Mutations in a minibinder against a HypC/HybG/HupF family chaperone

The target was a HypC/HybG/HupF family hydrogenase formation chaperone from Gammaproteobacteria.

Target sequence: MCLGIPAKVISILDKENGTALVETGGVRREACVSLLSLQGKSINDLIGEWVLLHVGFAMAIIDQQEALDTLALIASLDGIDANND

Starting binder sequence: SQKARIERLGLRIAMMIADYANENGVFKEGPRLNTRIIKVMDRAKKNGKTLEEAGKAAKRVVEGVDDPLLRDLKAQLLRFLTRVIAEARAAAHN

Predicted starting complex, target first:
Amino acid sequence: MCLGIPAKVISILDKENGTALVETGGVRREACVSLLSLQGKSINDLIGEWVLLHVGFAMAIIDQQEALDTLALIASLDGIDANND
Amino acid sequence: SQKARIERLGLRIAMMIADYANENGVFKEGPRLNTRIIKVMDRAKKNGKTLEEAGKAAKRVVEGVDDPLLRDLKAQLLRFLTRVIAEARAAAHN
């Protein structure tokens, strides 16, 4: 069982190698997104979508509310200071 | 369905590669291999191929891997795909 980290797809870095820039909590990183095309979502259509990351690989597309709920849960478990909103 | 089975196979392969890349520090080579495998499987899926045919296409990509950093991953993927292909073939004959 792997625990995924939600991230938003910001841009596509390399369509041939299937890499994208993704963001979680203001931190951007490179992720492999090629699996998502097999699941029916073209890489060109990923910008703005939320994905679930496993060690730098996007394993699934999730909706925004699920992503935000998961991030809030992760923050509460890690003891990270909550935002003032 | 055959499309759903192909999608599940792709997920299993991506997880194997991701875990290997994380454990062995092959952060460029792993994603490149994964993407080549996914591309041939996606083509097979879109062309209406069976799980057996998609598995064989994936296996051909893995057989072509020469990178010594991926040697153990190659062996793991070949064993896995050989079993998947055999099981898919057996199911087709029942």

All structures and outcomes described here were predicted by computation, and none was measured in an experiment.

1. The first candidate carried Lys28→Arg, at a position in the binder's second helix that had no persistent contact with the target. Predicted affinity was essentially unchanged, and the starting design remained the incumbent. Arginine found no lasting partner either, which probably explains why exchanging one positive side chain for another mattered so little.

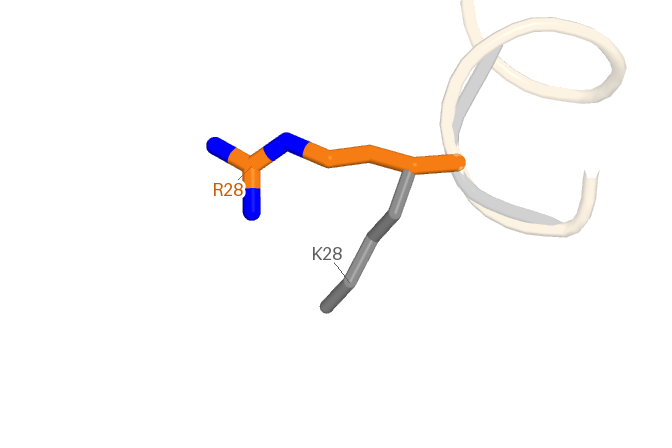
Lys28→Arg, with the old side chain in gray and the new one in orange; target residues, blue in the close-ups, are too distant to be drawn here. In every panel, a dashed line is a polar contact in that particular model; only those that persist from model to model count as bonds in the text.

2. Asn34→Leu replaced a second-helix residue that hydrogen-bonded to target Ser34 and lay against target Phe57. The modelled interaction got stronger, and this candidate became the incumbent. Leucine gave up the hydrogen bond but stayed against Phe57. Binder Ala21 now also met that ring and binder Arg32 reached target Asn17, while binder Lys39 lost its hydrogen bond to the backbone of target Glu16. A nonpolar side chain of this shape may have suited the aromatic surface better than a polar amide.

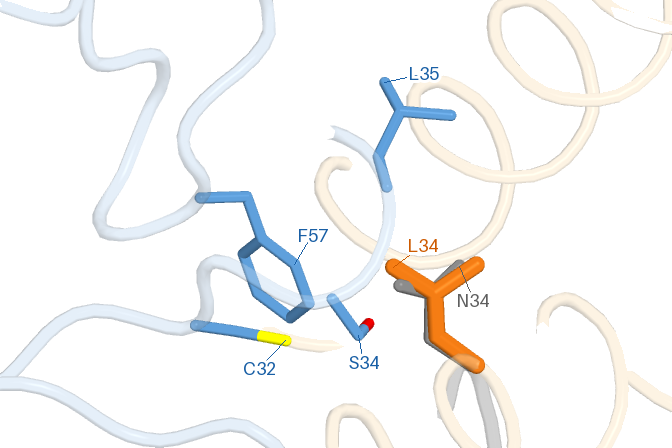
Asn34→Leu, with target Cys32, Ser34, Leu35 and Phe57.

3. In the first helix, Ala18→Tyr altered a residue whose methyl group rested on target Phe57. The calculation strongly disfavored the candidate. No reliable bound arrangement emerged, so the tyrosine's contacts could not be assigned; its ring was plausibly too large for the space alanine had occupied.

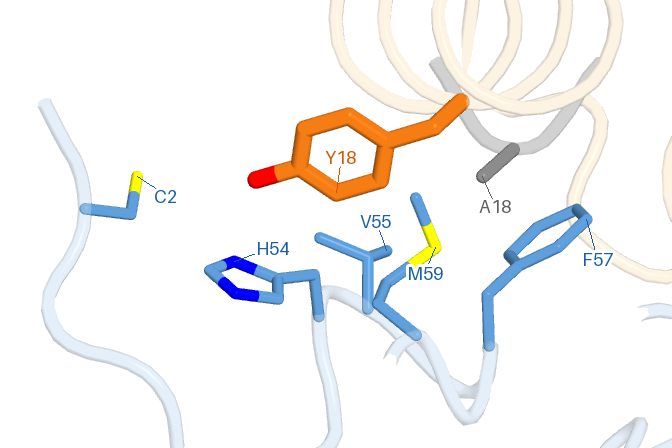
Ala18→Tyr, with target Cys2, His54, Val55, Phe57 and Met59.

4. Lys28→Arg was tried again, now on the Leu34 incumbent, where the lysine still lacked a stable target partner. The calculation rated the two designs about equally, and lysine was retained. As before, arginine formed no lasting contact across the interface.

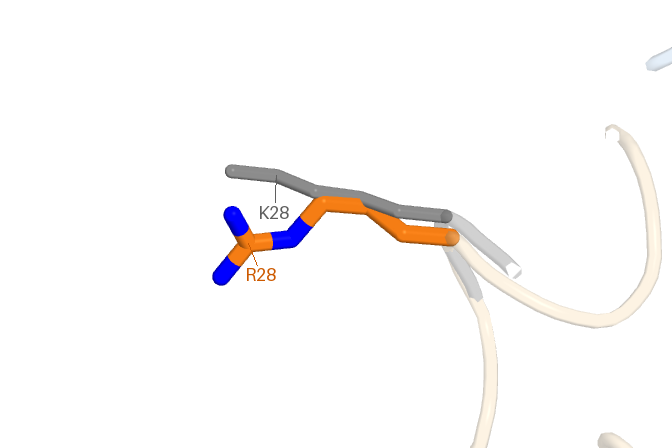
Lys28→Arg, with no target residue near enough to be shown.

5. Ala18→Leu put a branched aliphatic side chain in place of the methyl group touching target Phe57. Predicted affinity decreased sharply. Leucine reached target His54, Val55, Phe57 and Met59, binder Ile38 gained contact with Phe57, and binder Lys39 hydrogen-bonded to target Asn17. However, binder Leu11 and Ala14 parted from target Met59, and binder Met15 from target His54. The added bulk appeared to displace the first helix, winning local contacts at its neighbors' expense.

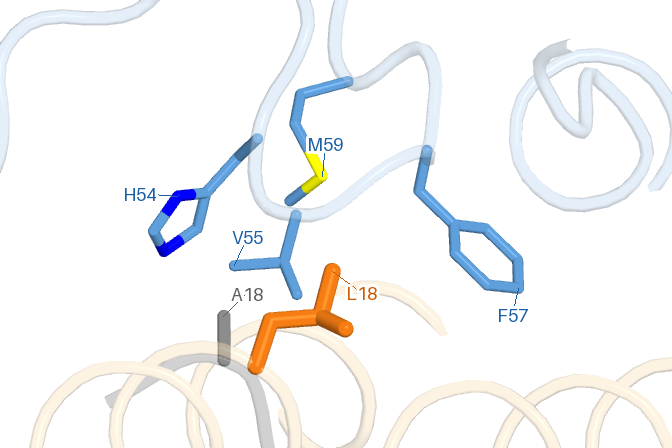
Ala18→Leu, with the previous binder superimposed on the new pose beside target His54, Val55, Phe57 and Met59.

6. Ala14→Ser added a hydroxyl to a first-helix residue nestled against target Leu35 and Met59. The modelled interaction held steady, and the mutation was not adopted. Serine touched the same residues, suggesting that it was small enough to fit despite its polarity.

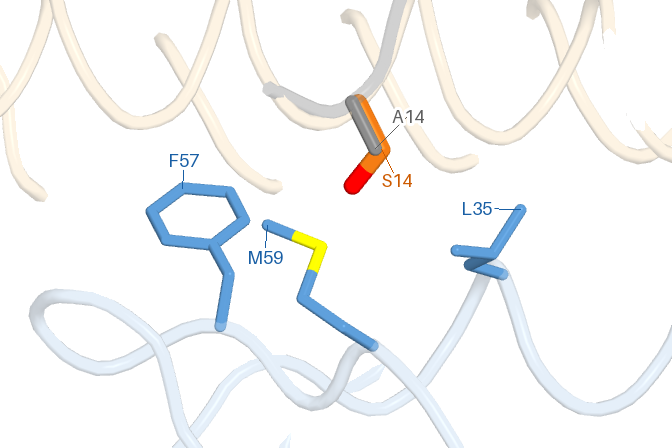
Ala14→Ser, with target Leu35, Phe57 and Met59.

7. Glu7→Arg reversed the charge of a residue early in the first helix that lay along target Leu38 and Gln39. The candidate performed on a par with the incumbent in silico and did not replace it. Arginine kept both partners, so the contact probably depended more on the side chain's aliphatic stem than on its charge.

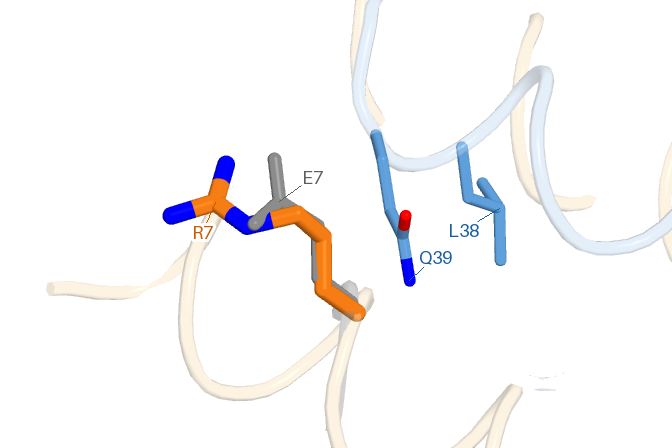
Glu7→Arg, with target Leu38 and Gln39.

8. Ile17→Met changed another first-helix residue bordering target Phe57. The modelled interaction got weaker. Methionine still touched the ring, so the contacts alone did not explain the loss, although a flexible, unbranched chain may have packed less snugly than isoleucine.

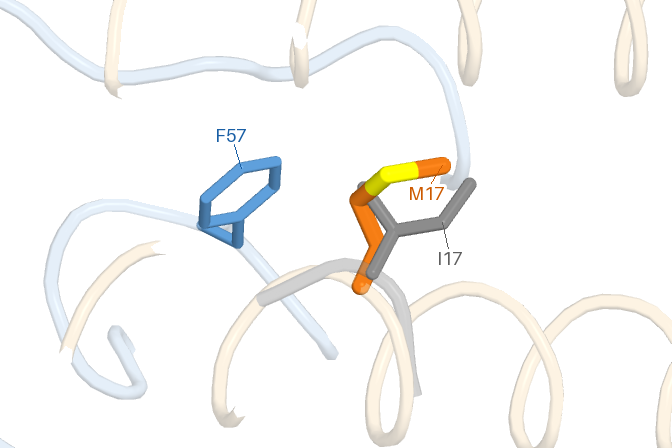
Ile17→Met, with target Phe57.

9. Late in the first helix, Asn22→His exchanged an amide that touched target Val55 for an imidazole ring. There was no appreciable shift in predicted affinity, and the incumbent stood. Histidine met the same valine and apparently offered nothing more.

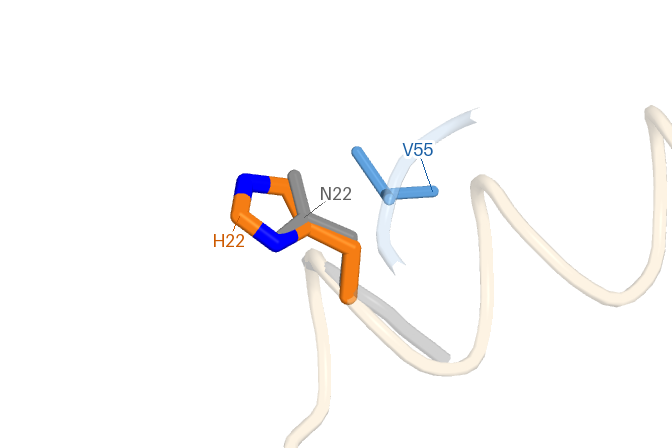
Asn22→His, with target Val55.

10. Thr35→Gln lengthened a second-helix residue that sat against target Asn17 and Ser34, hydrogen-bonding to the serine and to the asparagine's backbone. This candidate underperformed in silico. Glutamine kept the Ser34 bond and touched target Glu16 and Asn17, but its backbone bond moved to Glu16, and binder Arg32 lost contact with Asn17. Threonine's shorter reach seemed a better match for this target loop.

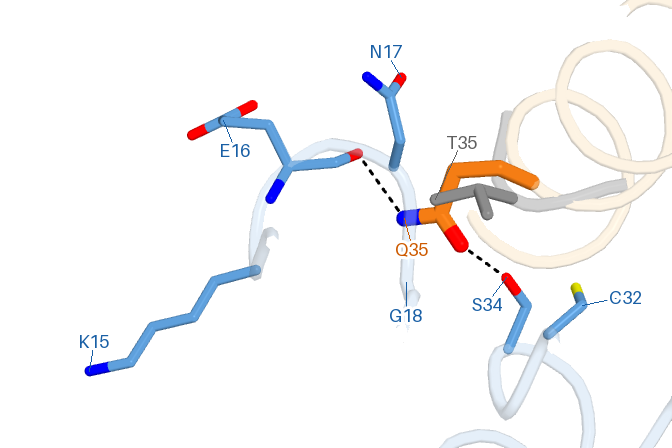
Thr35→Gln, with target Lys15, Glu16, Asn17, Gly18, Cys32 and Ser34.

11. Leu34→Ile moved the branch point of the binder leucine that lay against target Phe57. The modelled interaction became much weaker. Isoleucine still touched Phe57, but binder Ile17 and Ala21 lost the ring, and binder Met15 lost target His54. Branching nearer the backbone may have disturbed how the two helices enclosed Phe57, implying that hydrophobicity alone was insufficient here.

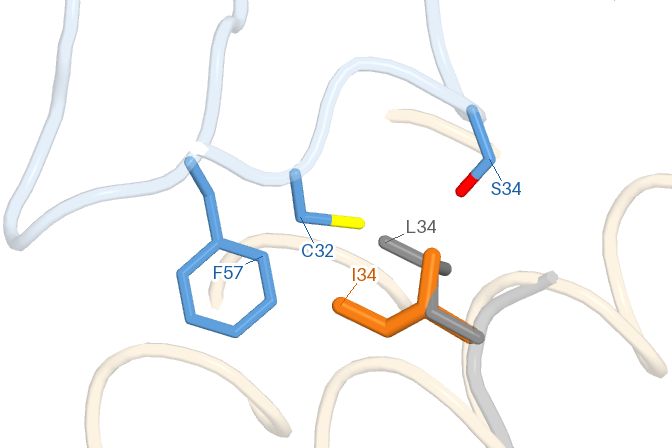
Leu34→Ile, with target Cys32, Ser34 and Phe57.

12. Lys45→Ser shortened a residue late in the second helix that hydrogen-bonded to the backbone of target Leu38. Predicted affinity stayed about level, and the incumbent was kept. Serine made no persistent target contact, and binder Arg32 left target Asn17. The lysine's bond probably contributed little, as is common for flexible side chains that compete with water.

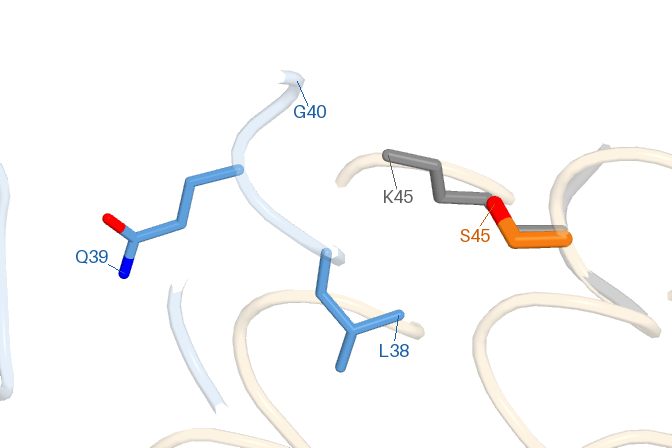
Lys45→Ser, with target Leu38, Gln39 and Gly40.

13. Met15→Thr replaced a first-helix side chain that spanned target His54 and Met59. The calculation showed no clear preference, so methionine stayed. Threonine only grazed Met59, and binder Arg32 again lost target Asn17, suggesting that neither this contact nor methionine's long reach was essential.

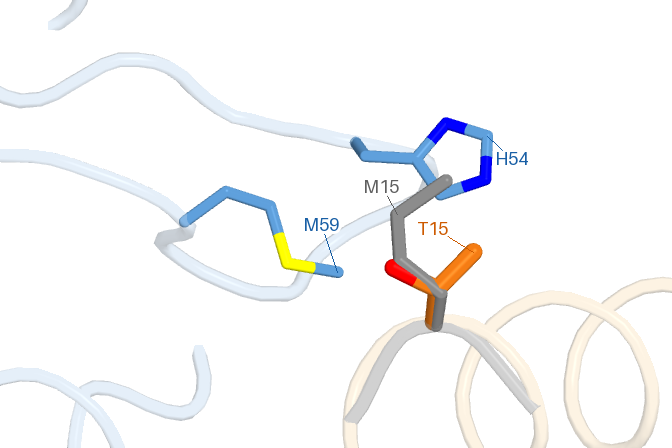
Met15→Thr, with target His54 and Met59.

14. Ala14→Val enlarged the binder residue facing target Leu35 and Met59. Predicted affinity decreased. Valine retained those partners and added target Phe57; binder Lys39 formed a salt bridge with target Glu16, while binder Arg32 separated from target Asn17. These contacts did not readily account for the decline, but valine may have crowded a tight site, and it suits a helix less well than alanine.

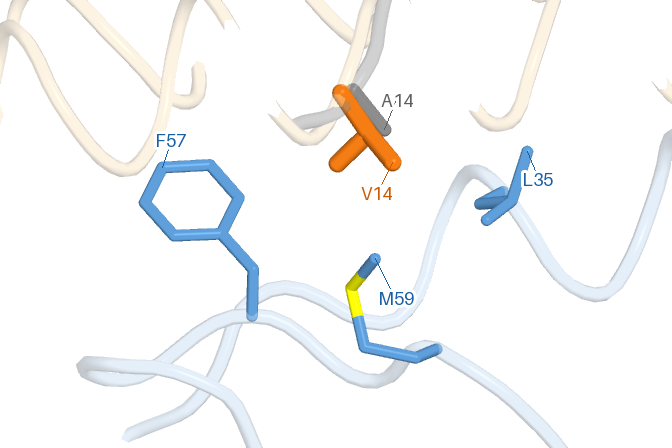
Ala14→Val, with target Leu35, Phe57 and Met59.

15. Ala18→Glu introduced a carboxylate where the binder's methyl group met target Phe57. The candidate underperformed in silico by a wide margin. Glutamate touched target His54, Phe57 and Met59, but His54 lost its contact with binder Met15 and its hydrogen bond with binder Asp19, and binder Arg32 left target Asn17. Burying a charge was probably costly, although the results with leucine and tyrosine pointed to size as the shared problem.

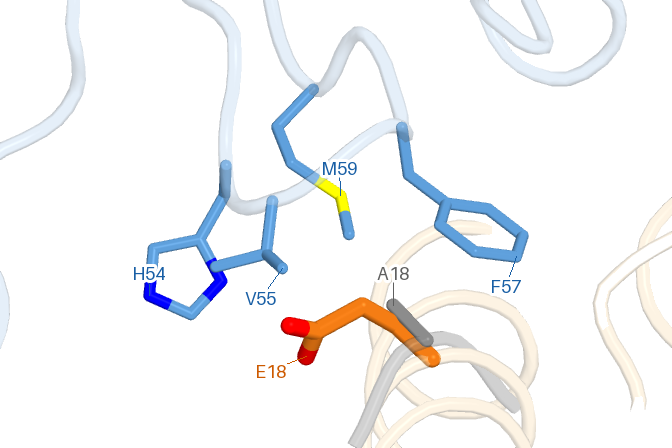
Ala18→Glu, with target His54, Val55, Phe57 and Met59.

16. Ala14→Tyr placed an aromatic ring at the binder position adjoining target Leu35 and Met59. It was heavily disfavored by the calculation. The binder could not be placed on the target with confidence, and overcrowding was a likely cause, given that serine had been tolerated here and valine had not.

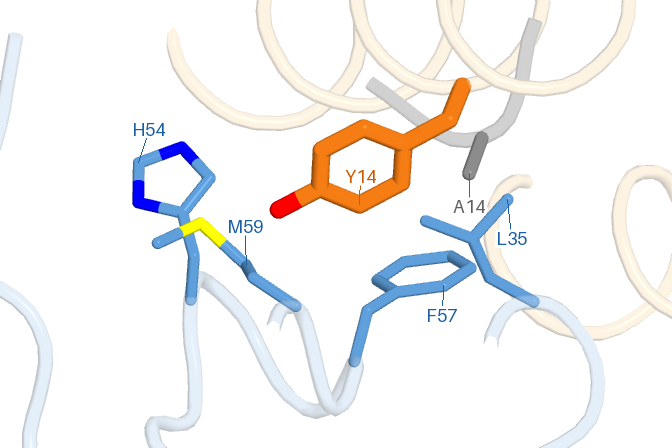
Ala14→Tyr, with target Leu35, His54, Phe57 and Met59.

17. Pro31→Ser changed a residue early in the second helix that rested on target Cys32 and Phe57. Predicted affinity increased, making this candidate the incumbent. Serine kept only the Cys32 contact, and binder Arg32 lost target Asn17, but binder Phe27 gained target Glu30 and Ala31, and binder Ile6 reached target Leu38. Removing proline's rigid ring and restoring a backbone amide hydrogen may have let the helix settle with Phe27 against the target strand.

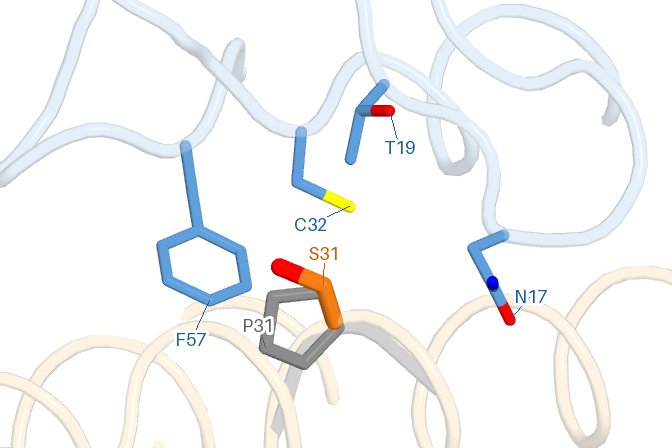
Pro31→Ser, with target Asn17, Thr19, Cys32 and Phe57.

The best design overall combined Asn34→Leu and Pro31→Ser. It far outperformed the starting binder in silico, and its interface was predicted with confidence.

Final binder sequence: SQKARIERLGLRIAMMIADYANENGVFKEGSRLLTRIIKVMDRAKKNGKTLEEAGKAAKRVVEGVDDPLLRDLKAQLLRFLTRVIAEARAAAHN

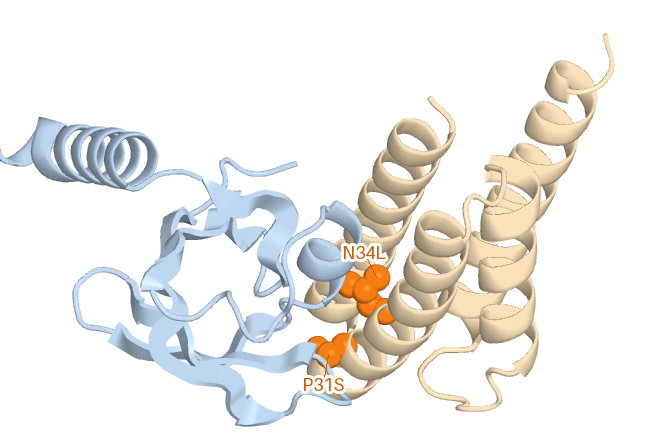
The whole final complex, with the target in pale blue, the binder in pale orange and the side chains that differ from the start as orange spheres.

Taken together, the predictions favored a closely fitted nonpolar surface around target Phe57, formed by binder Ile17, Ala18, Ala21, Phe27 and Leu34. Shape mattered: leucine was preferred to asparagine or isoleucine at binder position 34, isoleucine to methionine at 17, and serine to proline at nearby 31. Binder Leu11 and Ala14 covered target Met59, while binder Ile6, Ile38 and Met41 met target Leu38. Among the polar contacts, binder Thr35 was preferred to the longer glutamine for bonding to target Asn17 and Ser34, and binder Asp19, which was never varied, bonded to target His54. The mutations tried at binder positions 7, 15, 22, 28 and 45 made little computed difference. What the predictions most consistently disfavored was bulk where the first helix approached the target: binder position 14 called for alanine or serine, and position 18 for alanine over every larger residue tried.